# Designing an antibody Fv against a HicA family toxin

The target is a type II toxin-antitoxin system HicA family toxin from a Chloroflexota bacterium.

Target sequence: MPRRPRVTGRKVAKVLEKAGFILSRTRGSHHIYRHPESGRRVTVPVHRGRIIPPGTLANILRQAGLNWEDFEGLL

Starting Fv, with heavy (H:) and light (L:) chains each numbered sequentially: VH: EVQLQESGPGLVQPSQSLSITCTVSGFSLSEYFVHWVRQSPGKGLEWLGVIGPSGFTKYNAAFISRLSISKDNSKSQVFFKMNSLQTNDTAIYFCVRGVSLLTRLSYWGQGTLVTVSA VL: DVLMTQTPLSLPVSLGDQASISCRSSQTLVSSSGNGYLEWYLQKPGQSPKLLIYKLSNRFSGVPDRFSGSGSGTDFTLKISRVEAADLGVYYCFQHRRGPYTFGGGTKLEIK

Predicted structure:
Amino acid sequence: MPRRPRVTGRKVAKVLEKAGFILSRTRGSHHIYRHPESGRRVTVPVHRGRIIPPGTLANILRQAGLNWEDFEGLL
Amino acid sequence: EVQLQESGPGLVQPSQSLSITCTVSGFSLSEYFVHWVRQSPGKGLEWLGVIGPSGFTKYNAAFISRLSISKDNSKSQVFFKMNSLQTNDTAIYFCVRGVSLLTRLSYWGQGTLVTVSA
Amino acid sequence: DVLMTQTPLSLPVSLGDQASISCRSSQTLVSSSGNGYLEWYLQKPGQSPKLLIYKLSNRFSGVPDRFSGSGSGTDFTLKISRVEAADLGVYYCFQHRRGPYTFGGGTKLEIK
Repeated sequence: MPRRPRVTGRKVAKVLEKAGFILSRTRGSHHIYRHPESGRRVTVPVHRGRIIPPGTLANILRQAGLNWEDFEGLL
Repeated sequence: EVQLQESGPGLVQPSQSLSITCTVSGFSLSEYFVHWVRQSPGKGLEWLGVIGPSGFTKYNAAFISRLSISKDNSKSQVFFKMNSLQTNDTAIYFCVRGVSLLTRLSYWGQGTLVTVSA
Repeated sequence: DVLMTQTPLSLPVSLGDQASISCRSSQTLVSSSGNGYLEWYLQKPGQSPKLLIYKLSNRFSGVPDRFSGSGSGTDFTLKISRVEAADLGVYYCFQHRRGPYTFGGGTKLEIK
């Protein structure tokens, strides 16, 4: 099984920004990103210092339309 | 309608600095990436760098020591500055709207010719 | 840097012909999951380049279906099924998998 990066929500948010997503709103710890061209919407839980669970990260990437190699290339 | 337009000096002397302003319309600099590409007879098309919605910049390593890109979102302007020009920097310089670092250079400005000559 | 080699440098055609343009990269541009980081651009005389194909084979908005992109690994092809006068110009491949992002040297599509 390929290894997956261990990253915080803040780091994931930076990757989404590099992929063209814009922060649309914040609901508590949930930062909601939108892509202006595709209309995709991605919710990222941002908790100071906490690593996003692997399943949650996989779901974020699916919502964003990014594969793991895209994600790693934007880290 | 998406438009980008470059405004540059035309003629530059060797060792001088180049400043080009890209004025955009039909989209917000807070939402899209602007890339810089140049075209010369000797080297063809070369990707130079990019500025993103948040102000993130990435440069071609061959140019990083002398290139800076900045912007003013409220004026819809992106600024390109390159120091220490030489004759082989003669090229048409383009600003280009992209969606991300990894995607599609979909809208190009008309380009501005910069000639570096003594 | 990823070297992008296009062949041929010049491709003379008659209108209505099929044209095939090759692009070869010095490193793979296709991920293990099948995503490709290769685009094709057309620069018509006196104009800026325009995006034709992204992600190997996806046509950009407004691009006719006579344009098709394909390839895998390090070998990529752009085909034009029936060349029209509006298709004449210089075609560039472009990789954005590894910085610095790089273009091919171009293939000039011109009338015999």

Every structure and outcome here comes from computational prediction, not from measurement.

## Candidate 1

Q: The starting Fv has no reliable pose on the target, so its contacts are unknown. What does H:F33I + H:S100M, in CDR-H1 and CDR-H3, do?

A: It comes out behind in the prediction, and the start remains the running best. The pose is still uncertain, so no contact explains the difference.

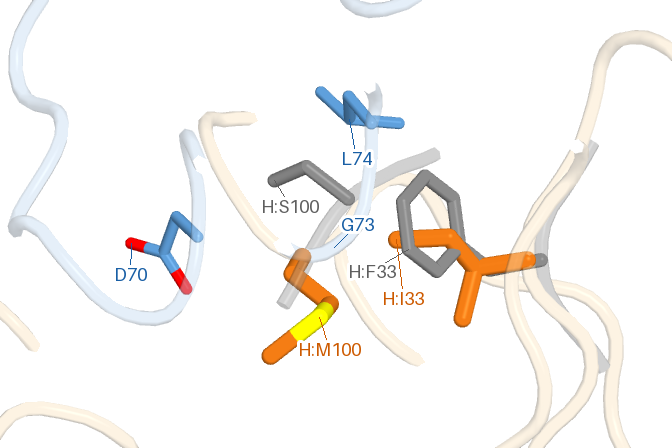
H:F33I + H:S100M near target Asp70 and Leu74, with the old binder overlaid on the new pose (old side chains gray, new orange, target blue). These views use one predicted model apiece and draw its polar contacts as dashes; the discussion ignores those that don't recur across predictions.

## Candidate 2

Q: From the same start, how does H:F33H + H:S100G fare together with L:S33D in CDR-L1?

A: Predicted affinity is higher, and this becomes the running best. A defined pose appears: H:His33 grazes target Glu17, Lys18 and Gly20, H:Gly100 brushes Lys18, Ala19 and Gly20, and L:Asp33 rests against Asn67. Smaller heavy-chain residues may let the loops approach the end of this target helix, though the three mutations cannot be judged separately.

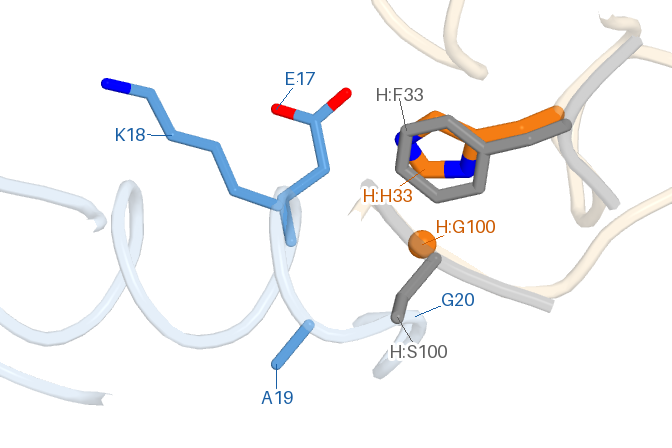
H:F33H + H:S100G beside target Glu17, Lys18, Ala19 and Gly20.

## Candidate 3

Q: In CDR-H3, H:Gly100 skims target residues 18 to 20, H:Leu102 lies against Asp70 and Leu74, and H:Arg104 forms a salt bridge with Glu37. What follows from H:G100N + H:L102P + H:R104L?

A: The set is predicted to weaken binding greatly and is dropped. No dependable pose remains. Crowding at position 100, a proline-constrained backbone and the loss of a charge partner are all possible causes.

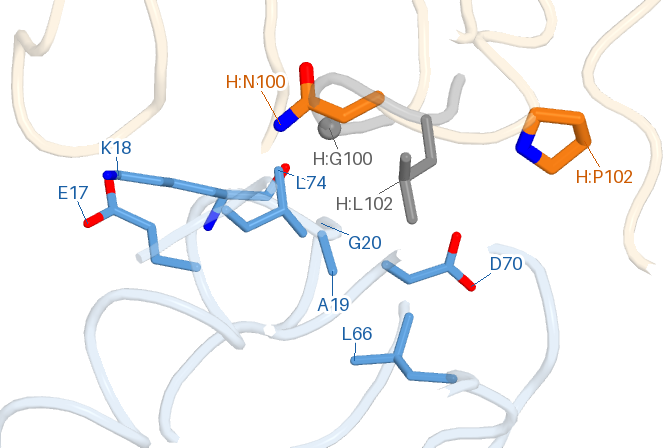
H:G100N + H:L102P overlaid on the earlier pose, near target Lys18 to Gly20, Asp70 and Leu74.

## Candidate 4

Q: H:Glu31 in CDR-H1 touches target Ile22, while H:Lys58 in CDR-H2 has no lasting target contact. What does H:E31I + H:K58L bring?

A: It comes out far ahead in the prediction and takes over as the running best. H:Ile31 meets both Ile22 and Pro36 of the target, and H:Leu58 stays clear. Elsewhere, H:His33 gains a hydrogen bond to the backbone of target Glu17, and the L:Ser32 backbone gains one to Glu69. Isoleucine plausibly suits the nonpolar patch better than a charged glutamate, but an indirect contribution from position 58 is possible.

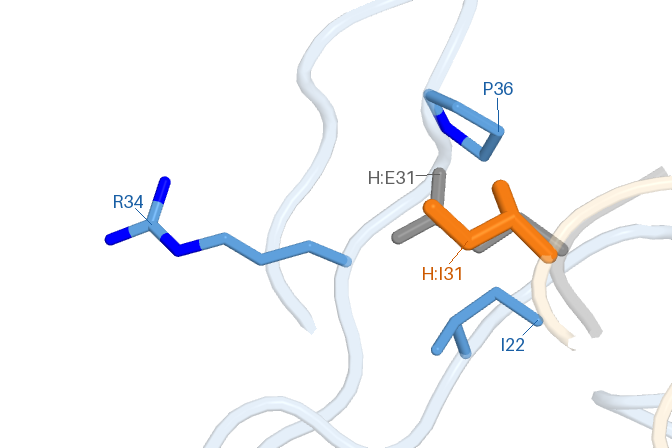
H:E31I with target Ile22, Arg34 and Pro36.

## Candidate 5

Q: H:Ser30 lightly touches target Ile22, H:Gly100 skims Glu17 to Gly20, and L:Ser31 hydrogen-bonds to Asn67. How does H:S30T + H:G100R + L:S31T compare?

A: Predicted affinity is much lower, so the running best stands. The model can no longer place the Fv reliably. Each threonine adds only a methyl group, making the long arginine in glycine's close quarters the likeliest suspect, although it is not tested alone.

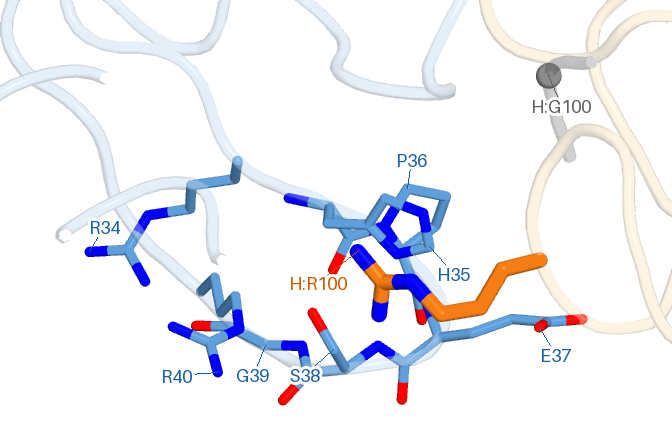
H:G100R overlaid on the earlier pose, near target Arg34 to Arg40.

## Candidate 6

Q: H:Leu102 contacts target Asp70 and Leu74, L:Tyr37 hydrogen-bonds to and leans on Asp70, and L:Arg97 forms a salt bridge with Glu69. What happens with H:L102F + L:Y37L + L:R97Y?

A: The candidate falls far behind in the prediction and is discarded. Its pose is unresolved. Leucine cannot supply tyrosine's hydrogen bond, and tyrosine lacks arginine's charge, so the acidic target helix probably loses two partners. The larger phenylalanine may also fit poorly.

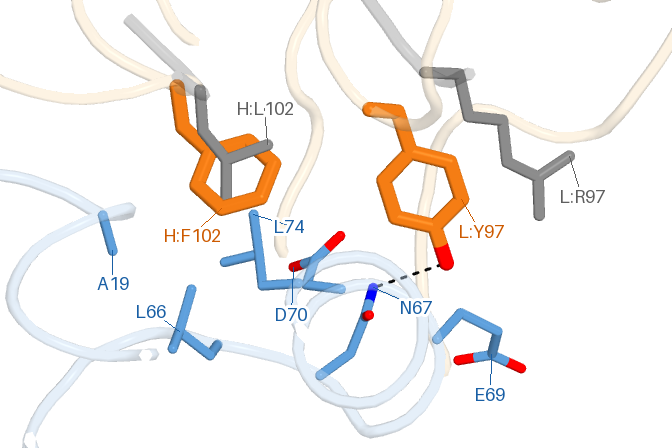
H:L102F + L:R97Y near target Glu69, Asp70 and Leu74.

## Candidate 7

Q: H:Tyr32 sits against target Pro36, H:Ser54 hydrogen-bonds to Glu17 through backbone and side chain, and H:Arg97 pairs with Glu37. What is the effect of H:Y32S + H:S54T + H:R97K?

A: These mutations are predicted to weaken binding sharply, and none is kept. The pose becomes uncertain. Serine gives up the aromatic surface, while the two conservative swaps preserve a hydroxyl and a charge but may misplace them.

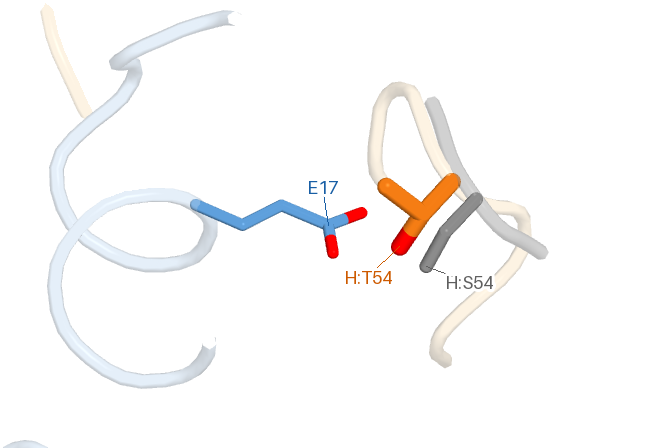
H:S54T overlaid on the earlier pose, beside target Glu17.

## Candidate 8

Q: L:Gly99 in CDR-L3 makes no consistent contact with the target. Does L:G99L alone matter?

A: Yes, predicted affinity is far lower, and the running best is unchanged. The leucine does not engage the target either, so contacts do not explain the drop. An effect on the loop's shape is one possibility.

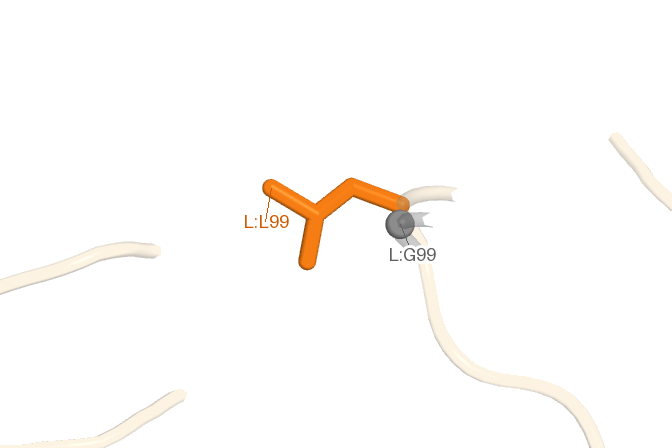
L:G99L, with no target residue near enough to show.

## Candidate 9

Q: H:Ile31 lies against target Ile22 and Pro36, and H:Gly100 grazes Glu17 to Gly20. Where does H:I31Y + H:G100T land?

A: It lands far behind in the prediction and is set aside. No trustworthy pose emerges. Both mutations add bulk at the interface, and even threonine may be too much at position 100, though the tyrosine could share the blame.

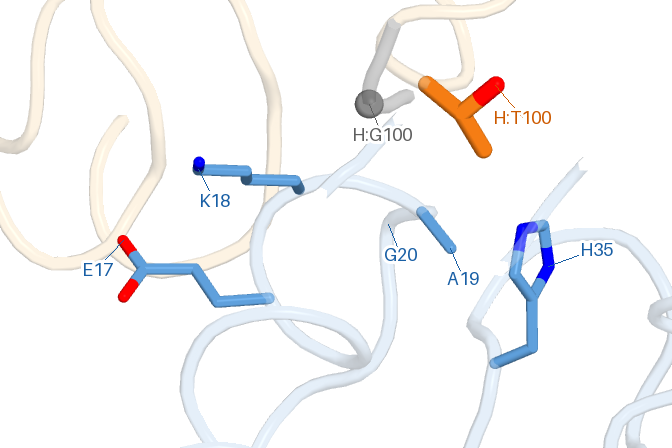
H:G100T overlaid on the earlier pose, near target Glu17 to Gly20 and His35.

## Candidate 10

Q: H:Leu105 in CDR-H3 has no persistent target contact. What does H:L105P do?

A: It is predicted to weaken binding, so the running best keeps its leucine. Proline also stays off the target, leaving no contact to account for the result. Its ring restricts the backbone, which may not suit the loop in its present form.

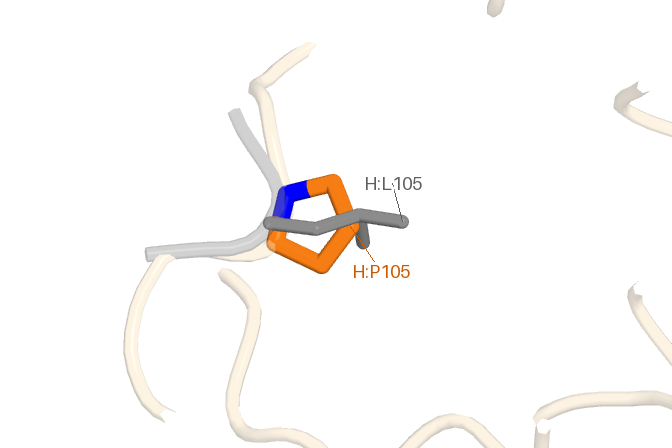
H:L105P, with no target residue in drawing range.

## Candidate 11

Q: H:Leu101 shares a backbone-to-backbone hydrogen bond with target Lys18 and nestles against Lys18 and Leu74. How does H:L101F fare?

A: Predicted affinity is much lower, and the mutation is rejected. Phenylalanine keeps both interactions with Lys18 but loses Leu74, while H:Phe56 picks up a contact with target Lys14. This single change suggests that shape matters here: branched leucine bridges two target helices in a way the flat ring does not.

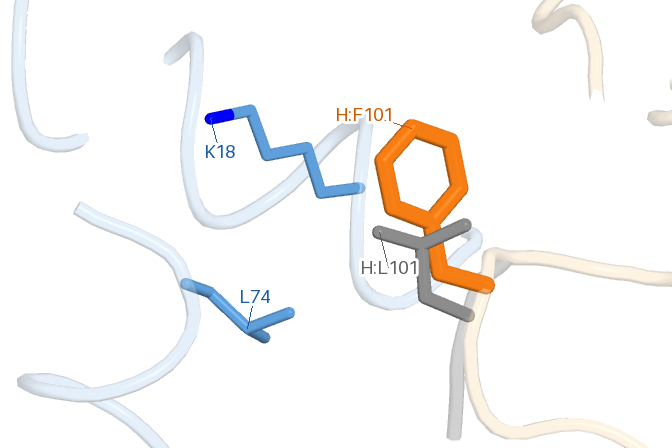
H:L101F with target Lys18 and Leu74.

## Candidate 12

Q: H:Ser30 brushes target Ile22, H:Gly100 skims Glu17 to Gly20, and L:Tyr37 touches and hydrogen-bonds to Asp70. What comes of H:S30D + H:G100W + L:Y37H?

A: It comes out far behind in the prediction and is not kept. The Fv has no settled position on the target. Tryptophan probably cannot fit where glycine sat, in line with the other replacements there, and the shorter histidine may not reach Asp70.

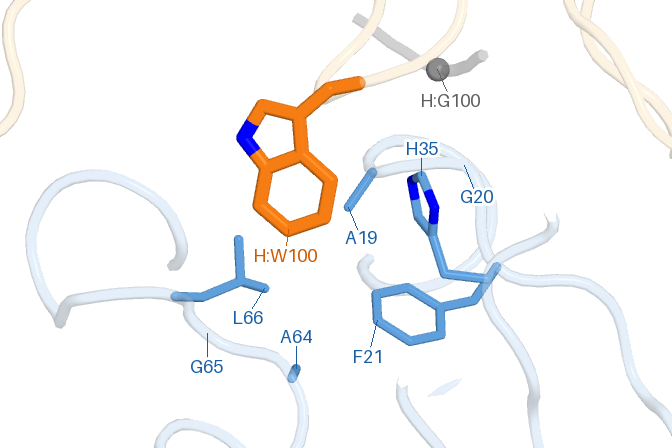
H:G100W overlaid on the earlier pose, near target Ala19, Gly20, Phe21 and His35.

## Candidate 13

Q: H:Leu102 rests on target Asp70 and Leu74, and L:Asp33 touches and hydrogen-bonds to Asn67. What about H:L102I + L:D33L?

A: The pair is predicted to weaken binding substantially, and the running best holds. H:Ile102 keeps target Leu74 but trades Asp70 for Ala19. L:Leu33 still touches Asn67, but its side chain cannot hydrogen-bond to the amide. Either the lost bond or the shifted packing could be responsible.

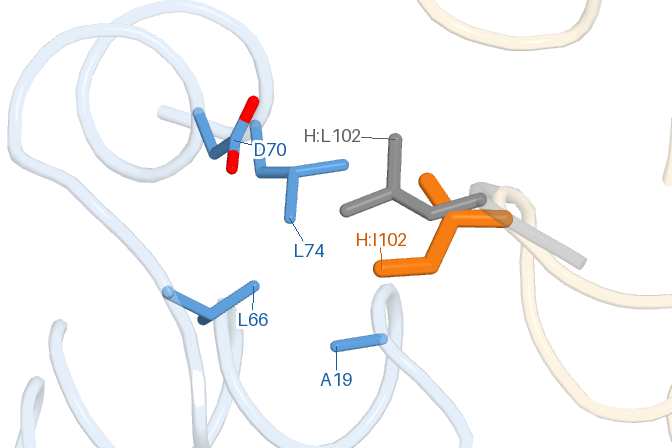
H:L102I among target Ala19, Leu66, Asp70 and Leu74.

## Candidate 14

Q: H:Pro53 in CDR-H2 contacts target Glu17 and Ile22, H:Arg104 forms a salt bridge with Glu37, and L:Gly99 has no regular contact. How does H:P53A + H:R104P + L:G99L do?

A: Predicted affinity is higher, making this the running best. H:Ala53 only grazes target Ile22, and neither H:Pro104 nor L:Leu99 engages the target. H:Tyr32 moves from Pro36 to Glu37 and H:His33 gains packing with Lys18, while H:Ser54 loses its backbone bond to Glu17 and H:Val99 leaves Gly20.

These contacts do not readily explain the gain, which may come from reshaped loops. The salt bridge at position 104 is dispensable in this combination, and L:G99L, unfavorable alone, is carried forward with the other two.

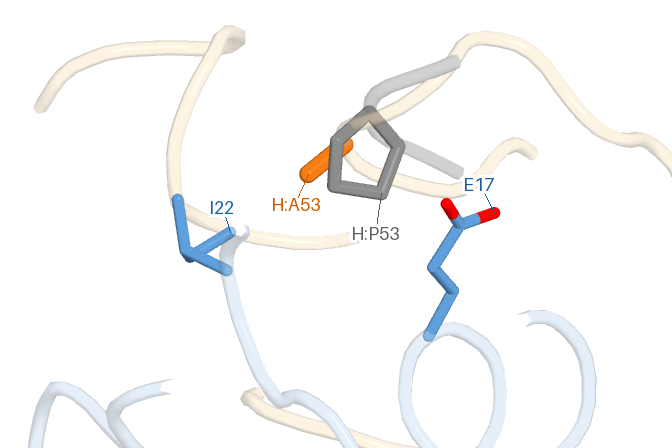
H:P53A beside target Glu17 and Ile22.

## Candidate 15

Q: In CDR-L1, L:Asp33 hydrogen-bonds to target Asn67, L:Asn35 brushes that residue, and L:Tyr37 both touches and hydrogen-bonds to Asp70. What results from L:D33G + L:N35P + L:Y37W?

A: It comes out behind in the prediction, leaving the running best in place. L:Trp37 preserves both interactions with target Asp70, and L:Ser31 gains a hydrogen bond to it, though H:Leu102 loses touch with it. Positions 33 and 35 both let go of Asn67, a plausible reason for the decline.

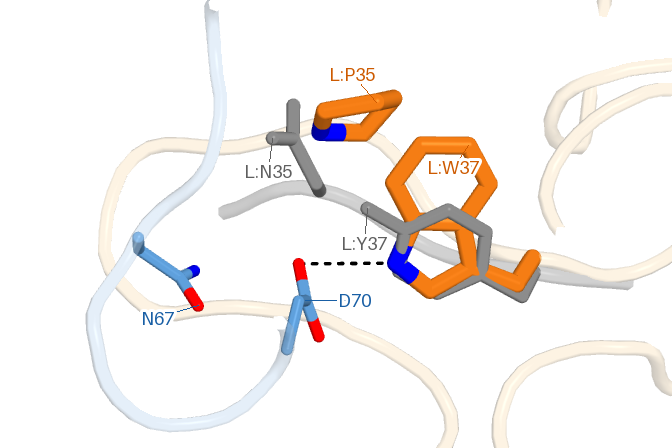
L:Y37W + L:N35P near target Asn67 and Asp70.

## Candidate 16

Q: H:Leu105, now following H:Pro104, still makes no regular target contact. What does H:L105P do in this setting?

A: This time it is predicted to strengthen binding, and it joins the running best. The proline stays off the target, and three packing contacts disappear: H:His33 with target Lys18, H:Val99 with His35, and L:Tyr37 with Asp70. Contacts therefore do not explain the gain. The reversal from candidate 10 shows a dependence on the intervening mutations, perhaps because adjacent prolines hold CDR-H3 in a useful shape.

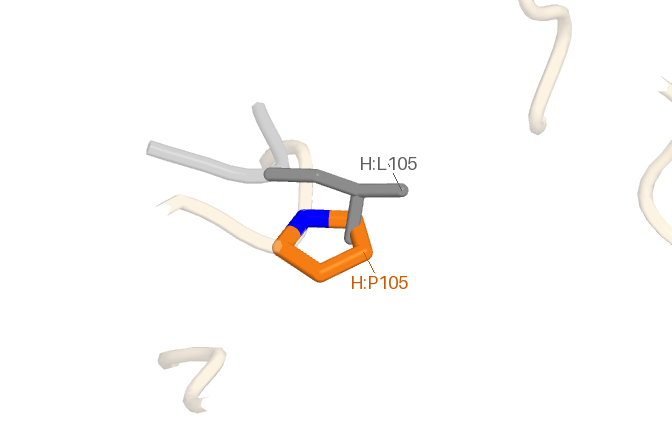
H:L105P, with no target residue close enough to draw.

## Candidate 17

Q: H:Ile31 rests against target Pro36, and H:Ser54 touches and hydrogen-bonds to Glu17. How does H:I31Y + H:S54K compare?

A: Predicted affinity is lower, and neither mutation is kept. H:Tyr31 contacts target Ile22 instead of Pro36, and H:Lys54 swaps the hydrogen bond for a salt bridge with Glu17. H:His33 regains Lys18 and H:Val99 regains His35. The added contacts apparently do not compensate, perhaps because tyrosine fits less well or the flexible lysine is costly to hold in place.

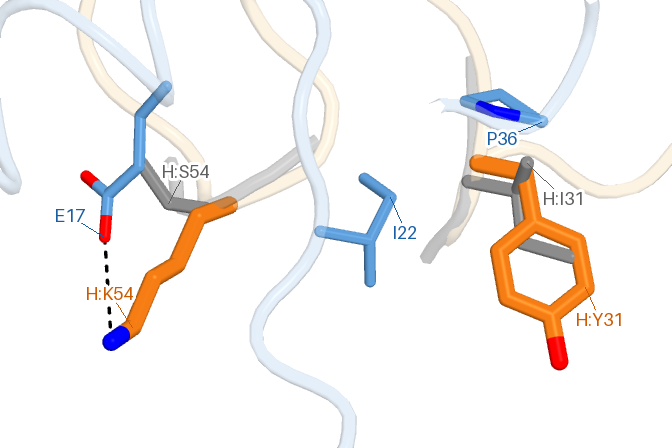
H:I31Y + H:S54K with target Glu17, Ile22 and Pro36.

## The overall best

Candidate 16 is the best design, far ahead of the start in the prediction and with a confidently modelled interface. It carries H:E31I + H:F33H + H:P53A + H:K58L + H:S100G + H:R104P + H:L105P + L:S33D + L:G99L.

Final sequence: VH: EVQLQESGPGLVQPSQSLSITCTVSGFSLSIYHVHWVRQSPGKGLEWLGVIGASGFTLYNAAFISRLSISKDNSKSQVFFKMNSLQTNDTAIYFCVRGVGLLTPPSYWGQGTLVTVSA VL: DVLMTQTPLSLPVSLGDQASISCRSSQTLVSSDGNGYLEWYLQKPGQSPKLLIYKLSNRFSGVPDRFSGSGSGTDFTLKISRVEAADLGVYYCFQHRRLPYTFGGGTKLEIK

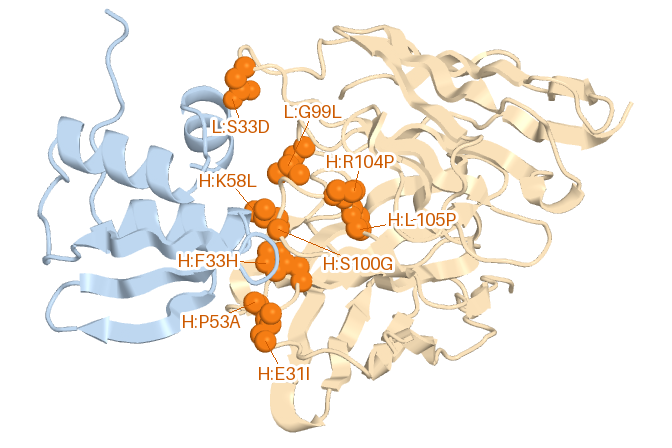
The final complex, with the target pale blue, the binder pale orange and side chains that differ from the start as orange spheres.

## What this target wants from a binder

The predictions favor a CDR-H3 with glycine at position 100 followed by two leucines. H:Leu101 spans target Lys18 and Leu74 and bonds to the Lys18 backbone, while H:Leu102 covers Asp70 and Leu74. Around this core, they favor aliphatic H:Ile31 against target Pro36 and small, polar H:Ser54 at Glu17. H:Phe56 on Lys18 and H:Val99 on Glu37 add packing, though neither is varied.

From the light chain, they favor polar partners for the target's Asn67, Glu69 and Asp70. L:Asp33 hydrogen-bonds to Asn67, and L:Tyr37 donates a bond to Asp70. At Glu69, L:Arg97 supplies positive charge, L:Ser32 hydrogen bonds and L:Ser31 packing.

The predictions disfavor phenylalanine at H:101, the one interface mutation tested alone. From combined mutations, they also argue against any side chain at H:100, tyrosine at H:31, replacing H:Leu102, and removing the light chain's polar contacts. Loop changes away from the target, such as proline at H:105, are favored only in some backgrounds and are worth retesting as the design changes.